# A nanobody against the C-terminal domain of a Bacillota transcriptional regulatory protein

The target, the C-terminal region of a transcriptional regulatory protein from Bacillota: MKSNLGIKIDYDSHSVYIDGISIDLTPKEFELLYYFVENEGKILSREQILNRVWGYEYLGSPRTVDTHIYRLRIKLGNKADYINAVWGLGYKFEIKK

The starting nanobody, numbered sequentially rather than by an antibody scheme: QVQLQESGGGLVQPGGSLRLSCAASGSVSSLDFWGWYRQAPGKQREPVAISFSESDTMYAEPVKGRFTISRDNAQNKVYLQMNSLKPEDTAVYYCWLYRYSTGSDSWGQGTQVTVSS

Modelled complex:
């Protein structure tokens, strides 16, 4: 059971906790984490992430997806390996024990 | 295929300093992420510092103000200057490269850092 598995997201309050300790995410980092958690176990392409988090009409570099994922991973600390690149396909979120 | 080789680890007293270095065997693009992770015994590996570019770096909270990552493009190396070391910093430190063009990681074999009185 995952009830105390280290990441808790409260969408209504926009609060994120790692092992019960609040972490500060930017709005983009929060949306990014939430999108991954909603899709646990699924590979999300860079394009899917860009469209969902930055929006369909975003005109900046797709590299912003990669930068934000790795900034988020730093803030996740020992949960960083829950989000991993999948070569040639995108990124996947999986809870690891 | 890039191969990464760490050096500079060792035993140091609390409050001491170490400088880790990592050499890459192939070219590293300005778009690639280069950095350091660490893994303490019985714990999961965690990021320590990442250089997203020469001027864009980020640090894990426990090491902010104490560790500094830097690149040397001429020597194809990345460094981690570790100051004010604490017993909690004891871990195997891994050099890490994320190749933007392929979306894939490369890892060094790791270098041990032990902080003990």
């Amino acid at each position: 059971m995952k009830s105390n598995l280290g990441i808790k997201i409260d969408y209504d309050s926009h609060s994120v906790y790692i092992d019960g300790i609040s972490i500060d995410l930017t709005p983009k980092e929060f949306e990014l984490l939430y999108y991954f958690v909603e899709n646990e176990g699924k590979i999300l392409s860079r394009e899917q992430i860009l469209n969902r988090v930055w929006g369909y009409e975003y005109l900046g570099s797709p590299r912003t997806v990669d930068t934000h994922i790795y900034r988020l991973r730093i803030k996740l600390g020992n949960k960083a390996d829950y989000i991993n690149a999948v070569w040639g396909l995108g990124y996947k979120f999986e809870i690891k024990k | 295929q890039v191969q990464l080789q760490e050096s500079g680890g060792g035993l140091v007293q609390p409050g001491g300093s170490l400088r880790l270095s990592c050499a890459a065997s192939g070219s590293v693009s300005s778009l690639d992420f280069w950095g350091w992770y660490r893994q303490a015994p019985g714990k999961q590996r965690e990021p320590v510092a990442i250089s997203f570019s020469e001027s864009d770096t980020m640090y894990a909270e426990p090491v902010k103000g104490r560790f500094t990552i830097s690149r040397d493009n001429a020597q194809n190396k990345v460094y981690l200057q570790m100051n004010s070391l604490k017993p909690e910093d004891t871990a195997v430190y891994y050099c890490w490269l994320y190749r933007y063009s392929t979306g894939s990681d490369s890892w060094g074999q790791g270098t041990q850092v032990t902080v003990s009185s």

Every structure and every verdict on binding here was computed, not measured.

## Around the target's Tyr70 and Arg71

With D56N, the binder was predicted to hold the target far less firmly than the starting design did. Asp56, in the binder's CDR2, had formed a salt bridge with the target's Arg71, and the variant could not be placed reliably. Asparagine is nearly the same size as aspartate but neutral, which suggested that the negative charge mattered.

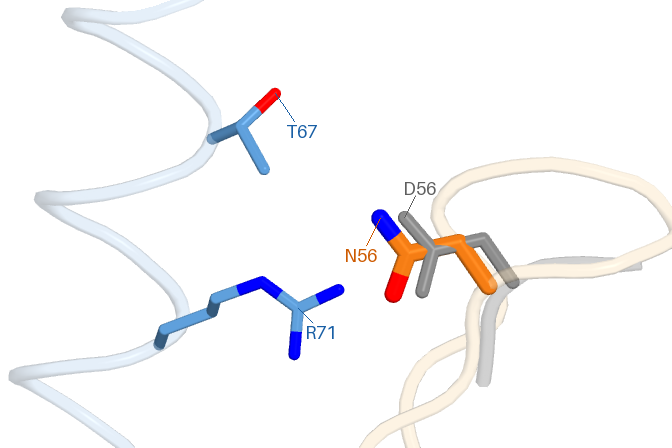
D56N laid onto the earlier design's pose, with the old side chain in gray, the new one in orange and the target's Thr67 and Arg71 in blue. Throughout, dashed lines are the polar contacts of just the one model drawn; only those that persist from model to model count as bonds in the text.

Given F33M+Y98R, the binder looked likely to bind much worse. Its Phe33, in CDR1, had rested against the target's Asp66, Thr67 and Tyr70, while its Tyr98, in CDR3, had lain against Asp66 and Tyr70 and hydrogen-bonded to Asp66 and the target's Tyr91. No dependable pose emerged. Replacing both rings with flexible chains may have loosened this patch.

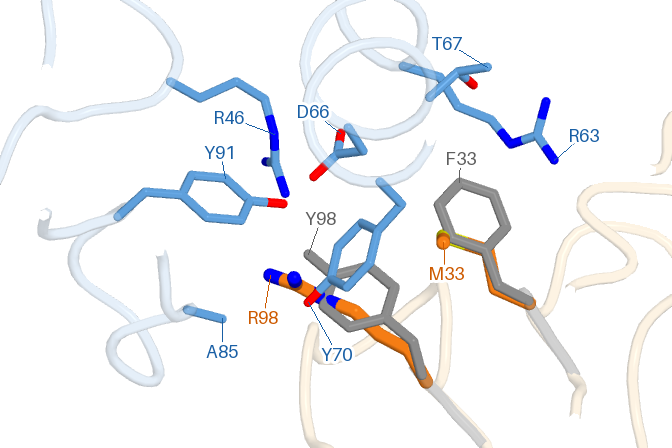
F33M+Y98R laid onto the earlier pose, with the target's Asp66, Thr67, Tyr70 and Tyr91.

Compared with the current lead, still the starting design, the variant carrying W96S showed a predicted loss of affinity. The binder's CDR3 Trp96 had pressed against the target's Tyr70, which serine only grazed. The pose shifted: the binder's Tyr37 gained a hydrogen bond to Tyr70 and its Thr102 met the target's Trp87, while its Met58 left the target's Lys75. The new contacts apparently could not replace a broad aromatic surface.

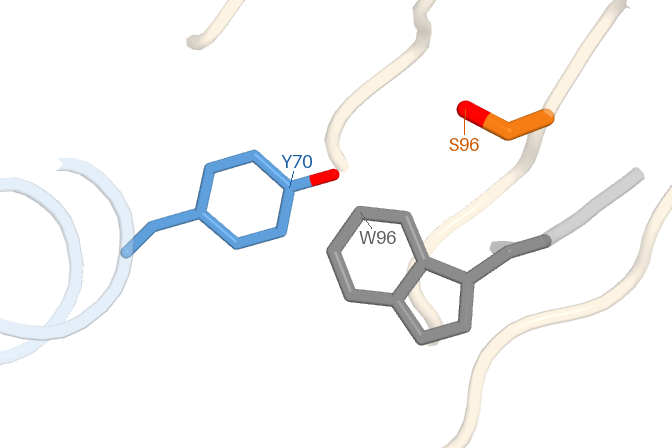
W96S beside the target's Tyr70.

## The loops facing the target's Arg63 and Asp66

For I50F+Y100N, the computed binding was far weaker. The binder's CDR2 Ile50 had sat against the target's Tyr70 and Ile74, and its CDR3 Tyr100 against the target's Arg63 and Asp66. The variant had no trustworthy pose. Phenylalanine may have crowded the first site, or asparagine may have covered too little of the second.

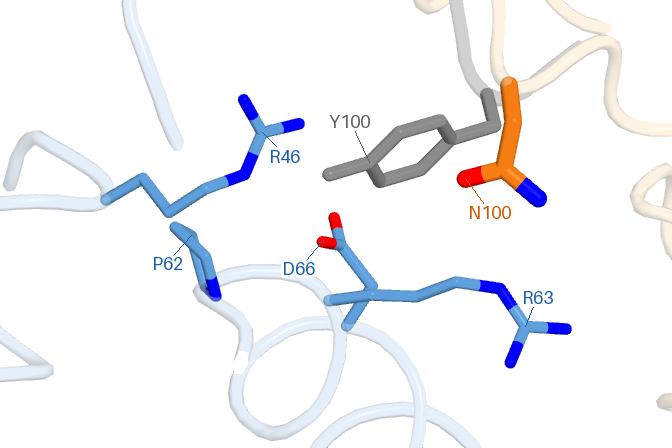
Y100N laid onto the earlier pose, with the target's Arg46, Pro62, Arg63 and Asp66.

With S30A+Y100L, the binder was expected to grip the target less firmly, and its placement was again uncertain. Its CDR1 Ser30 had only brushed the target's Arg63, so the loss of Tyr100 was the likelier cause, though this was not isolated. Leucine offers hydrophobic bulk but no flat ring to lay against an arginine.

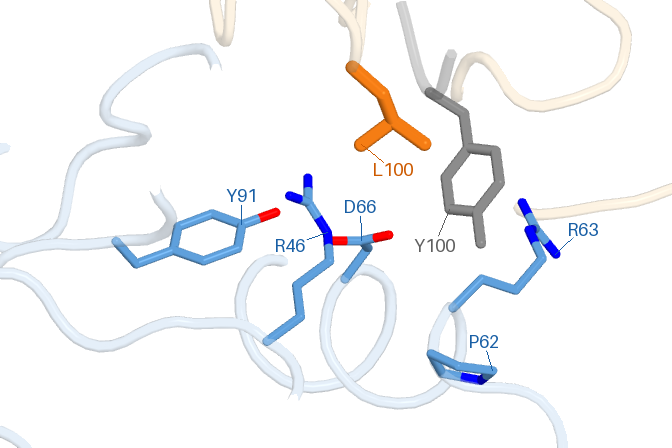
Y100L near the target's Arg46, Arg63, Asp66 and Tyr91.

Given F52W+Y100Q, the binder was predicted to bind much worse, with no settled pose. Its CDR2 Phe52 had nestled among the target's Thr67, Tyr70 and Arg71, with a backbone hydrogen bond to the target's Arg63. Tryptophan might have been too large there, but glutamine also removed the ring at binder position 100.

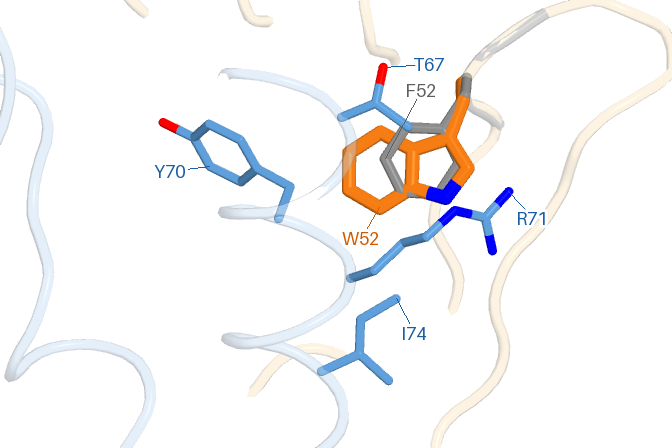
F52W laid onto the earlier pose, with the target's Thr67, Tyr70, Arg71 and Ile74.

Relative to the current lead, the variant carrying L31S showed a predicted gain in affinity. The binder's CDR1 Leu31 had both leaned on the target's Arg63 and hydrogen-bonded to it through the backbone. Serine kept the bond and gave up the side-chain contact, while the binder's Phe33 now reached Arg63. A small polar residue perhaps left the arginine more room to settle. L31S was carried forward.

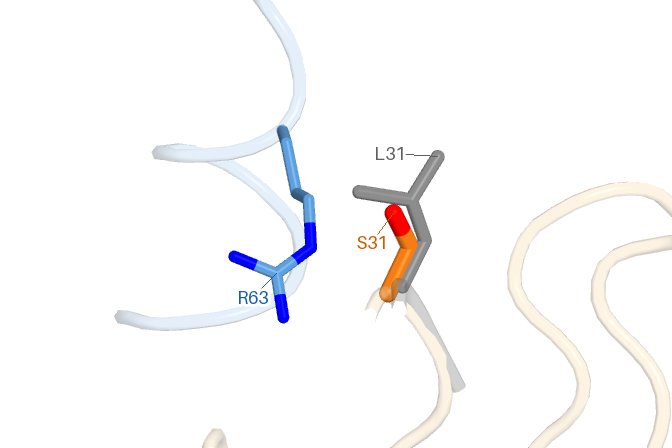
L31S beside the target's Arg63.

The calculation for F52W+D56Y gave far weaker binding and no reliable pose. Both swaps enlarged CDR2 side chains facing the target's Arg71, and tyrosine removed the charge needed for the salt bridge. Since neutralizing the binder's Asp56 had been costly alone, this result said little about tryptophan.

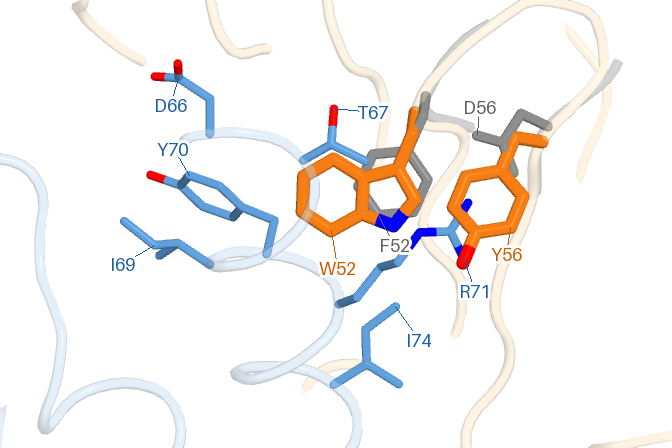
F52W+D56Y laid onto the earlier pose, with the target's Thr67, Tyr70, Arg71 and Ile74.

With F33Y+Y100F, the binder's modelled hold was far less firm, and its position was unresolved. These swaps merely added a hydroxyl to one ring and removed it from another. In the current lead, the binder's Tyr100 hydrogen-bonded to the backbone of the target's Arg63, which a phenylalanine side chain cannot do. The new hydroxyl at binder position 33 may also have fitted poorly among the target's Arg63, Asp66, Thr67 and Tyr70.

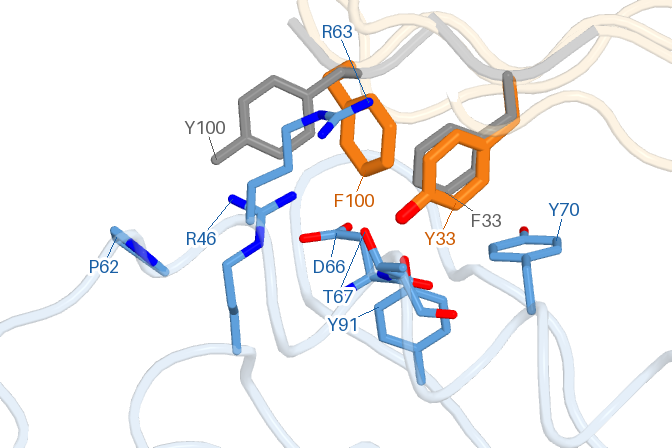
F33Y+Y100F laid onto the earlier pose, with the target's Arg63, Asp66, Thr67 and Tyr70.

## CDR3 and its partners across the interface

Given M58A+G103D, the binder seemed likely to bind far worse, and no convincing complex was found. Its CDR2 Met58 had stretched across the target's Arg71, Ile74 and Lys75, a span beyond alanine's reach. Its CDR3 Gly103 had skimmed the target's Ala85 and Trp87, so aspartate put a charge near nonpolar side chains. Either change could have been responsible.

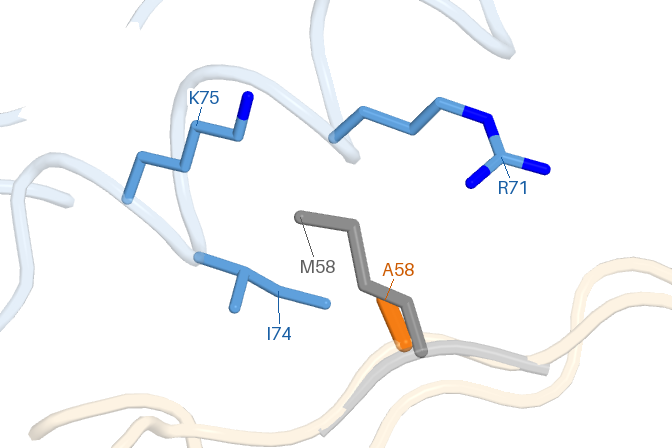
M58A laid onto the earlier pose, with the target's Arg71, Ile74 and Lys75.

Against the current lead, the variant with F33Q+S104I showed a large predicted loss of affinity and lacked a credible pose. Glutamine replaced the binder's Phe33 ring with a flexible polar chain, while isoleucine added branched bulk where its CDR3 Ser104 had met the target's Trp87. The result fitted a need for phenylalanine at position 33 without proving it.

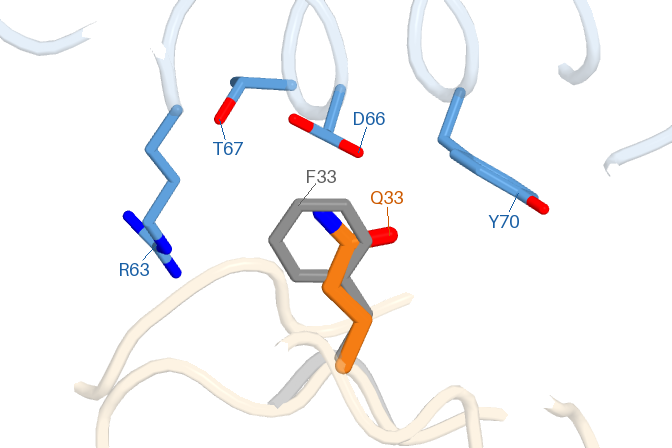
F33Q laid onto the earlier pose, with the target's Arg63, Asp66, Thr67 and Tyr70.

Computed binding for D56P+Y98L was much weaker, with the pose left in doubt. Proline removed the binder's charge opposite the target's Arg71 and would also constrain the CDR2 backbone. Leucine could not reproduce the hydrogen bonds from the binder's Tyr98 to the target's Asp66 and Tyr91.

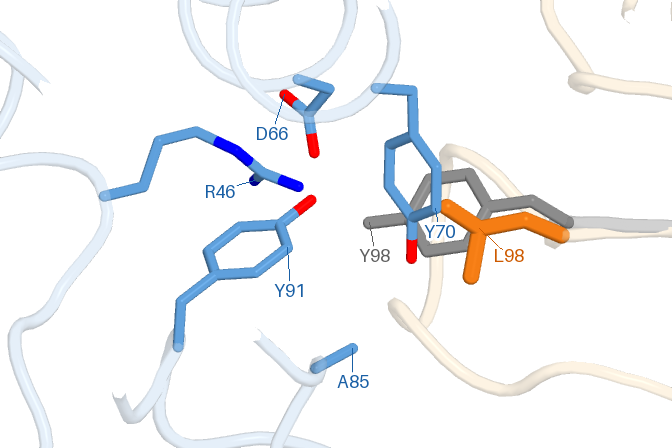
Y98L laid onto the earlier pose, with the target's Asp66, Tyr70 and Tyr91.

With R99Y, the binder was predicted to hold on far less firmly and could not be positioned with confidence. Its Arg99 had made no consistent contact with the target, so the contacts did not explain this. Lying between the binder's Tyr98 and Tyr100, it may have helped shape CDR3.

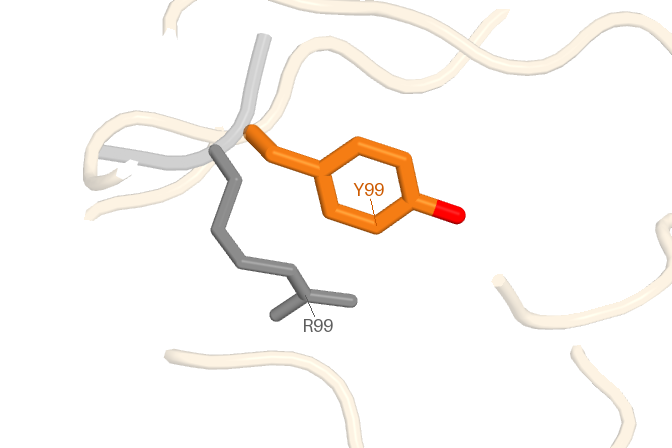
R99Y, with no target residue near enough to be drawn.

## The target's helical face, from Arg46 to Ile74

Given F52M+Y59F, the binder was expected to bind better. Its Met52 kept the backbone hydrogen bond to the target's Arg63 and the contacts with Thr67 and Arg71, but lost the one with Tyr70. Binder position 59, also in CDR2, only grazed the target's Ile74 with either ring, and the binder's Tyr98 picked up the target's Ala85. These small changes did not clearly explain the gain or assign it to either swap. Both joined L31S in the current lead.

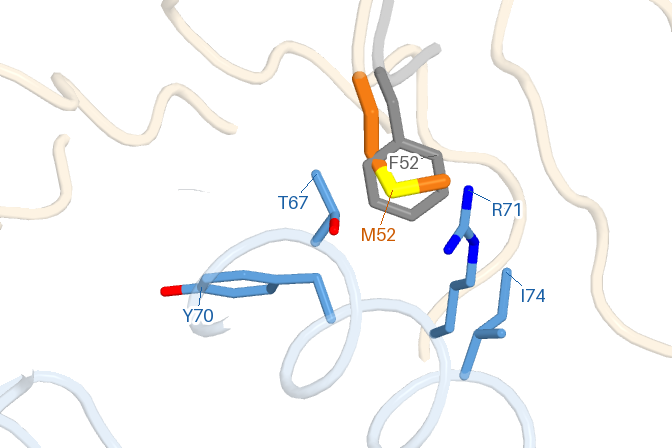
F52M among the target's Thr67, Tyr70, Arg71 and Ile74.

Compared with that lead, the variant carrying S31L showed a large drop in predicted affinity. The binder's restored Leu31 kept the backbone hydrogen bond and again rested on the target's Arg63. Serine had now been favored in two backgrounds, a reminder that an added contact need not help.

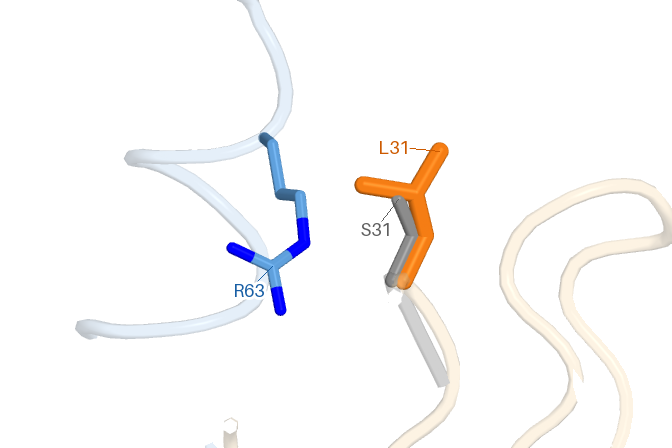
S31L next to the target's Arg63.

For F33I+Y100P, the modelled binding was far weaker. The binder's Ile33 still met the target's Asp66 and Tyr70 but no longer reached Arg63 or Thr67. Its Tyr100 had covered the target's Arg46, Arg63 and Asp66 and hydrogen-bonded to the Arg63 backbone, whereas proline made only a backbone hydrogen bond to Arg46. The binder's Ile50 also came away from the target's Tyr70. Smaller side chains apparently left this face poorly covered.

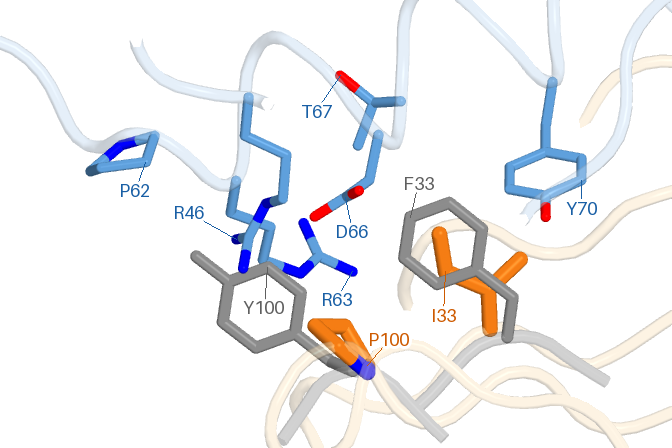
F33I+Y100P with the target's Arg46, Arg63, Asp66, Thr67 and Tyr70.

With Y98A, the binder's predicted grip was much looser. In the current lead, its Tyr98 hydrogen-bonded to the target's Arg46, Asp66 and Tyr91 and lay against Asp66, Tyr70 and Ala85. Alanine kept just a glancing touch on Tyr70. This lone swap suggested that a ring with a polar tip was needed to span the site, consistent with the earlier arginine and leucine variants.

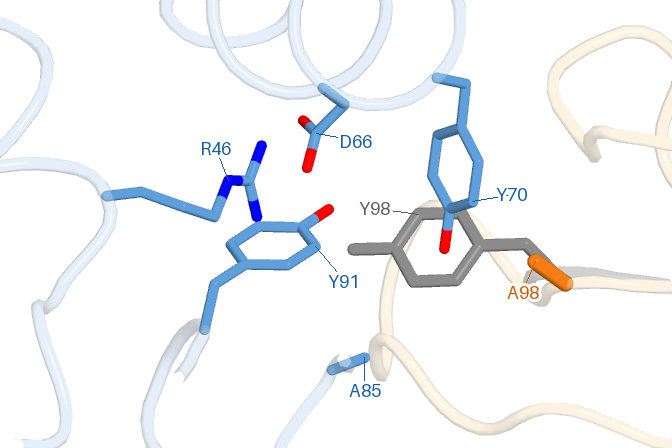
Y98A with the target's Arg46, Asp66, Tyr70, Ala85 and Tyr91.

## CDR3 beside the target's strands

Given M52F+G103I, the binder was predicted to bind better. Its restored Phe52 regained the target's Tyr70. Where its Gly103 had only skimmed the target from Ala85 to Gly88, isoleucine settled against Arg46, Gly88, Gly90 and Tyr91 and formed a backbone-to-backbone hydrogen bond with Gly88. The binder's Tyr98 lost its bond to Arg46 and its contact with Ala85. The target's glycines plausibly left room for a hydrophobic side chain, although neither swap was tested alone. Both were kept.

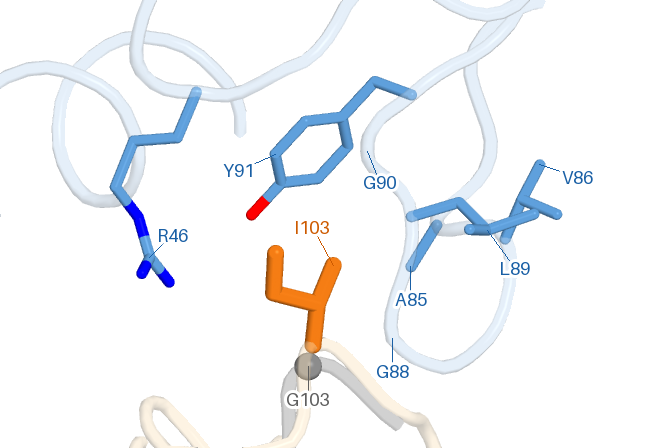
G103I with the target's Arg46, Gly88, Gly90 and Tyr91.

Relative to the current lead, the variant carrying D105R showed a large computed loss of affinity. The binder's CDR3 Asp105 had hydrogen-bonded to the target's Tyr70. Arginine bonded to the target's Asn84 instead, but brought a positive charge close to the target's Arg73, and the salt bridge between the binder's framework Arg45 and the target's Asp81 disappeared. Repulsion probably outweighed the new bond.

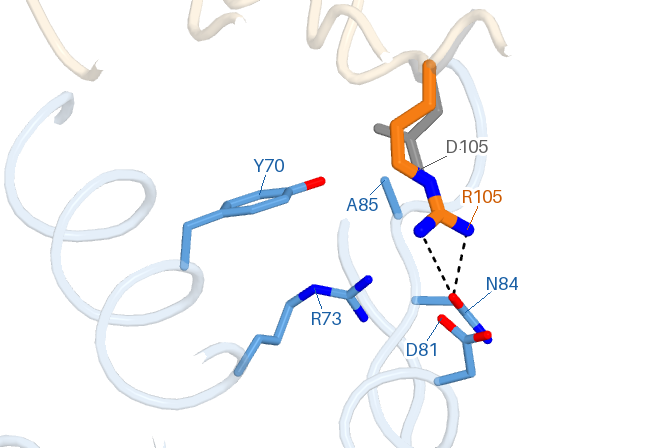
D105R with the target's Tyr70, Arg73, Asp81 and Asn84.

## The whole interface

The best design overall carried L31S+Y59F+G103I, with position 52 back at phenylalanine. It was predicted to bind far better than the starting nanobody, through a confidently modelled interface.

Its sequence: QVQLQESGGGLVQPGGSLRLSCAASGSVSSSDFWGWYRQAPGKQREPVAISFSESDTMFAEPVKGRFTISRDNAQNKVYLQMNSLKPEDTAVYYCWLYRYSTISDSWGQGTQVTVSS

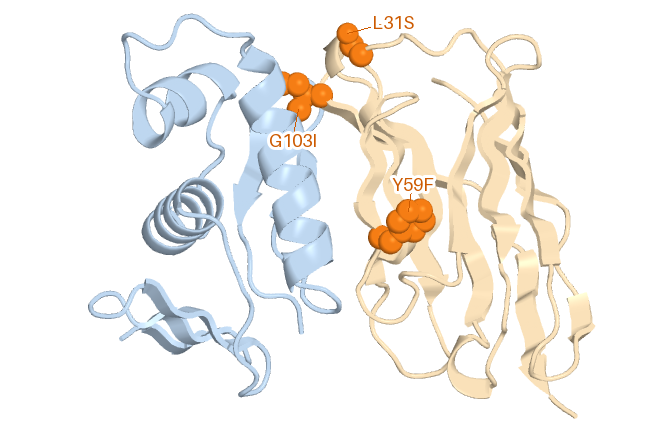
The final complex, with the target in pale blue, the binder in pale orange and the side chains that differ from the start as orange spheres.

The predictions favored aromatic cover for the target's helical face from Arg63 to Tyr70, supplied by the binder's Phe33, Trp96, Tyr98 and Tyr100, with both tyrosines also making hydrogen bonds. The evidence was clearest for Trp96 and Tyr98, which were swapped alone. Nearby, the binder's Ile50 and Met58 gave nonpolar contact with the target's Ile74, and position 52 accepted phenylalanine or methionine.

They also favored complementary charges: the binder's Asp56 opposite the target's Arg71, and its Asp105 bonded to Tyr70 rather than an arginine approaching Arg73. The framework contributed too, with the binder's Tyr37 bonded to the target's Arg73, Arg45 paired with Asp81 and Pro47 against Ile74 and Ala80, though none was varied. A small serine suited binder position 31, while Phe59 and a hydrophobic Ile103 beside the target's Gly88 and Gly90 earned support only in paired swaps.

What the predictions counted against was shrinking Trp96 or Tyr98, neutralizing Asp56, placing leucine at position 31 or a positive charge at 105, and assuming that a binder residue such as Arg99 was free to change because it made no steady contact.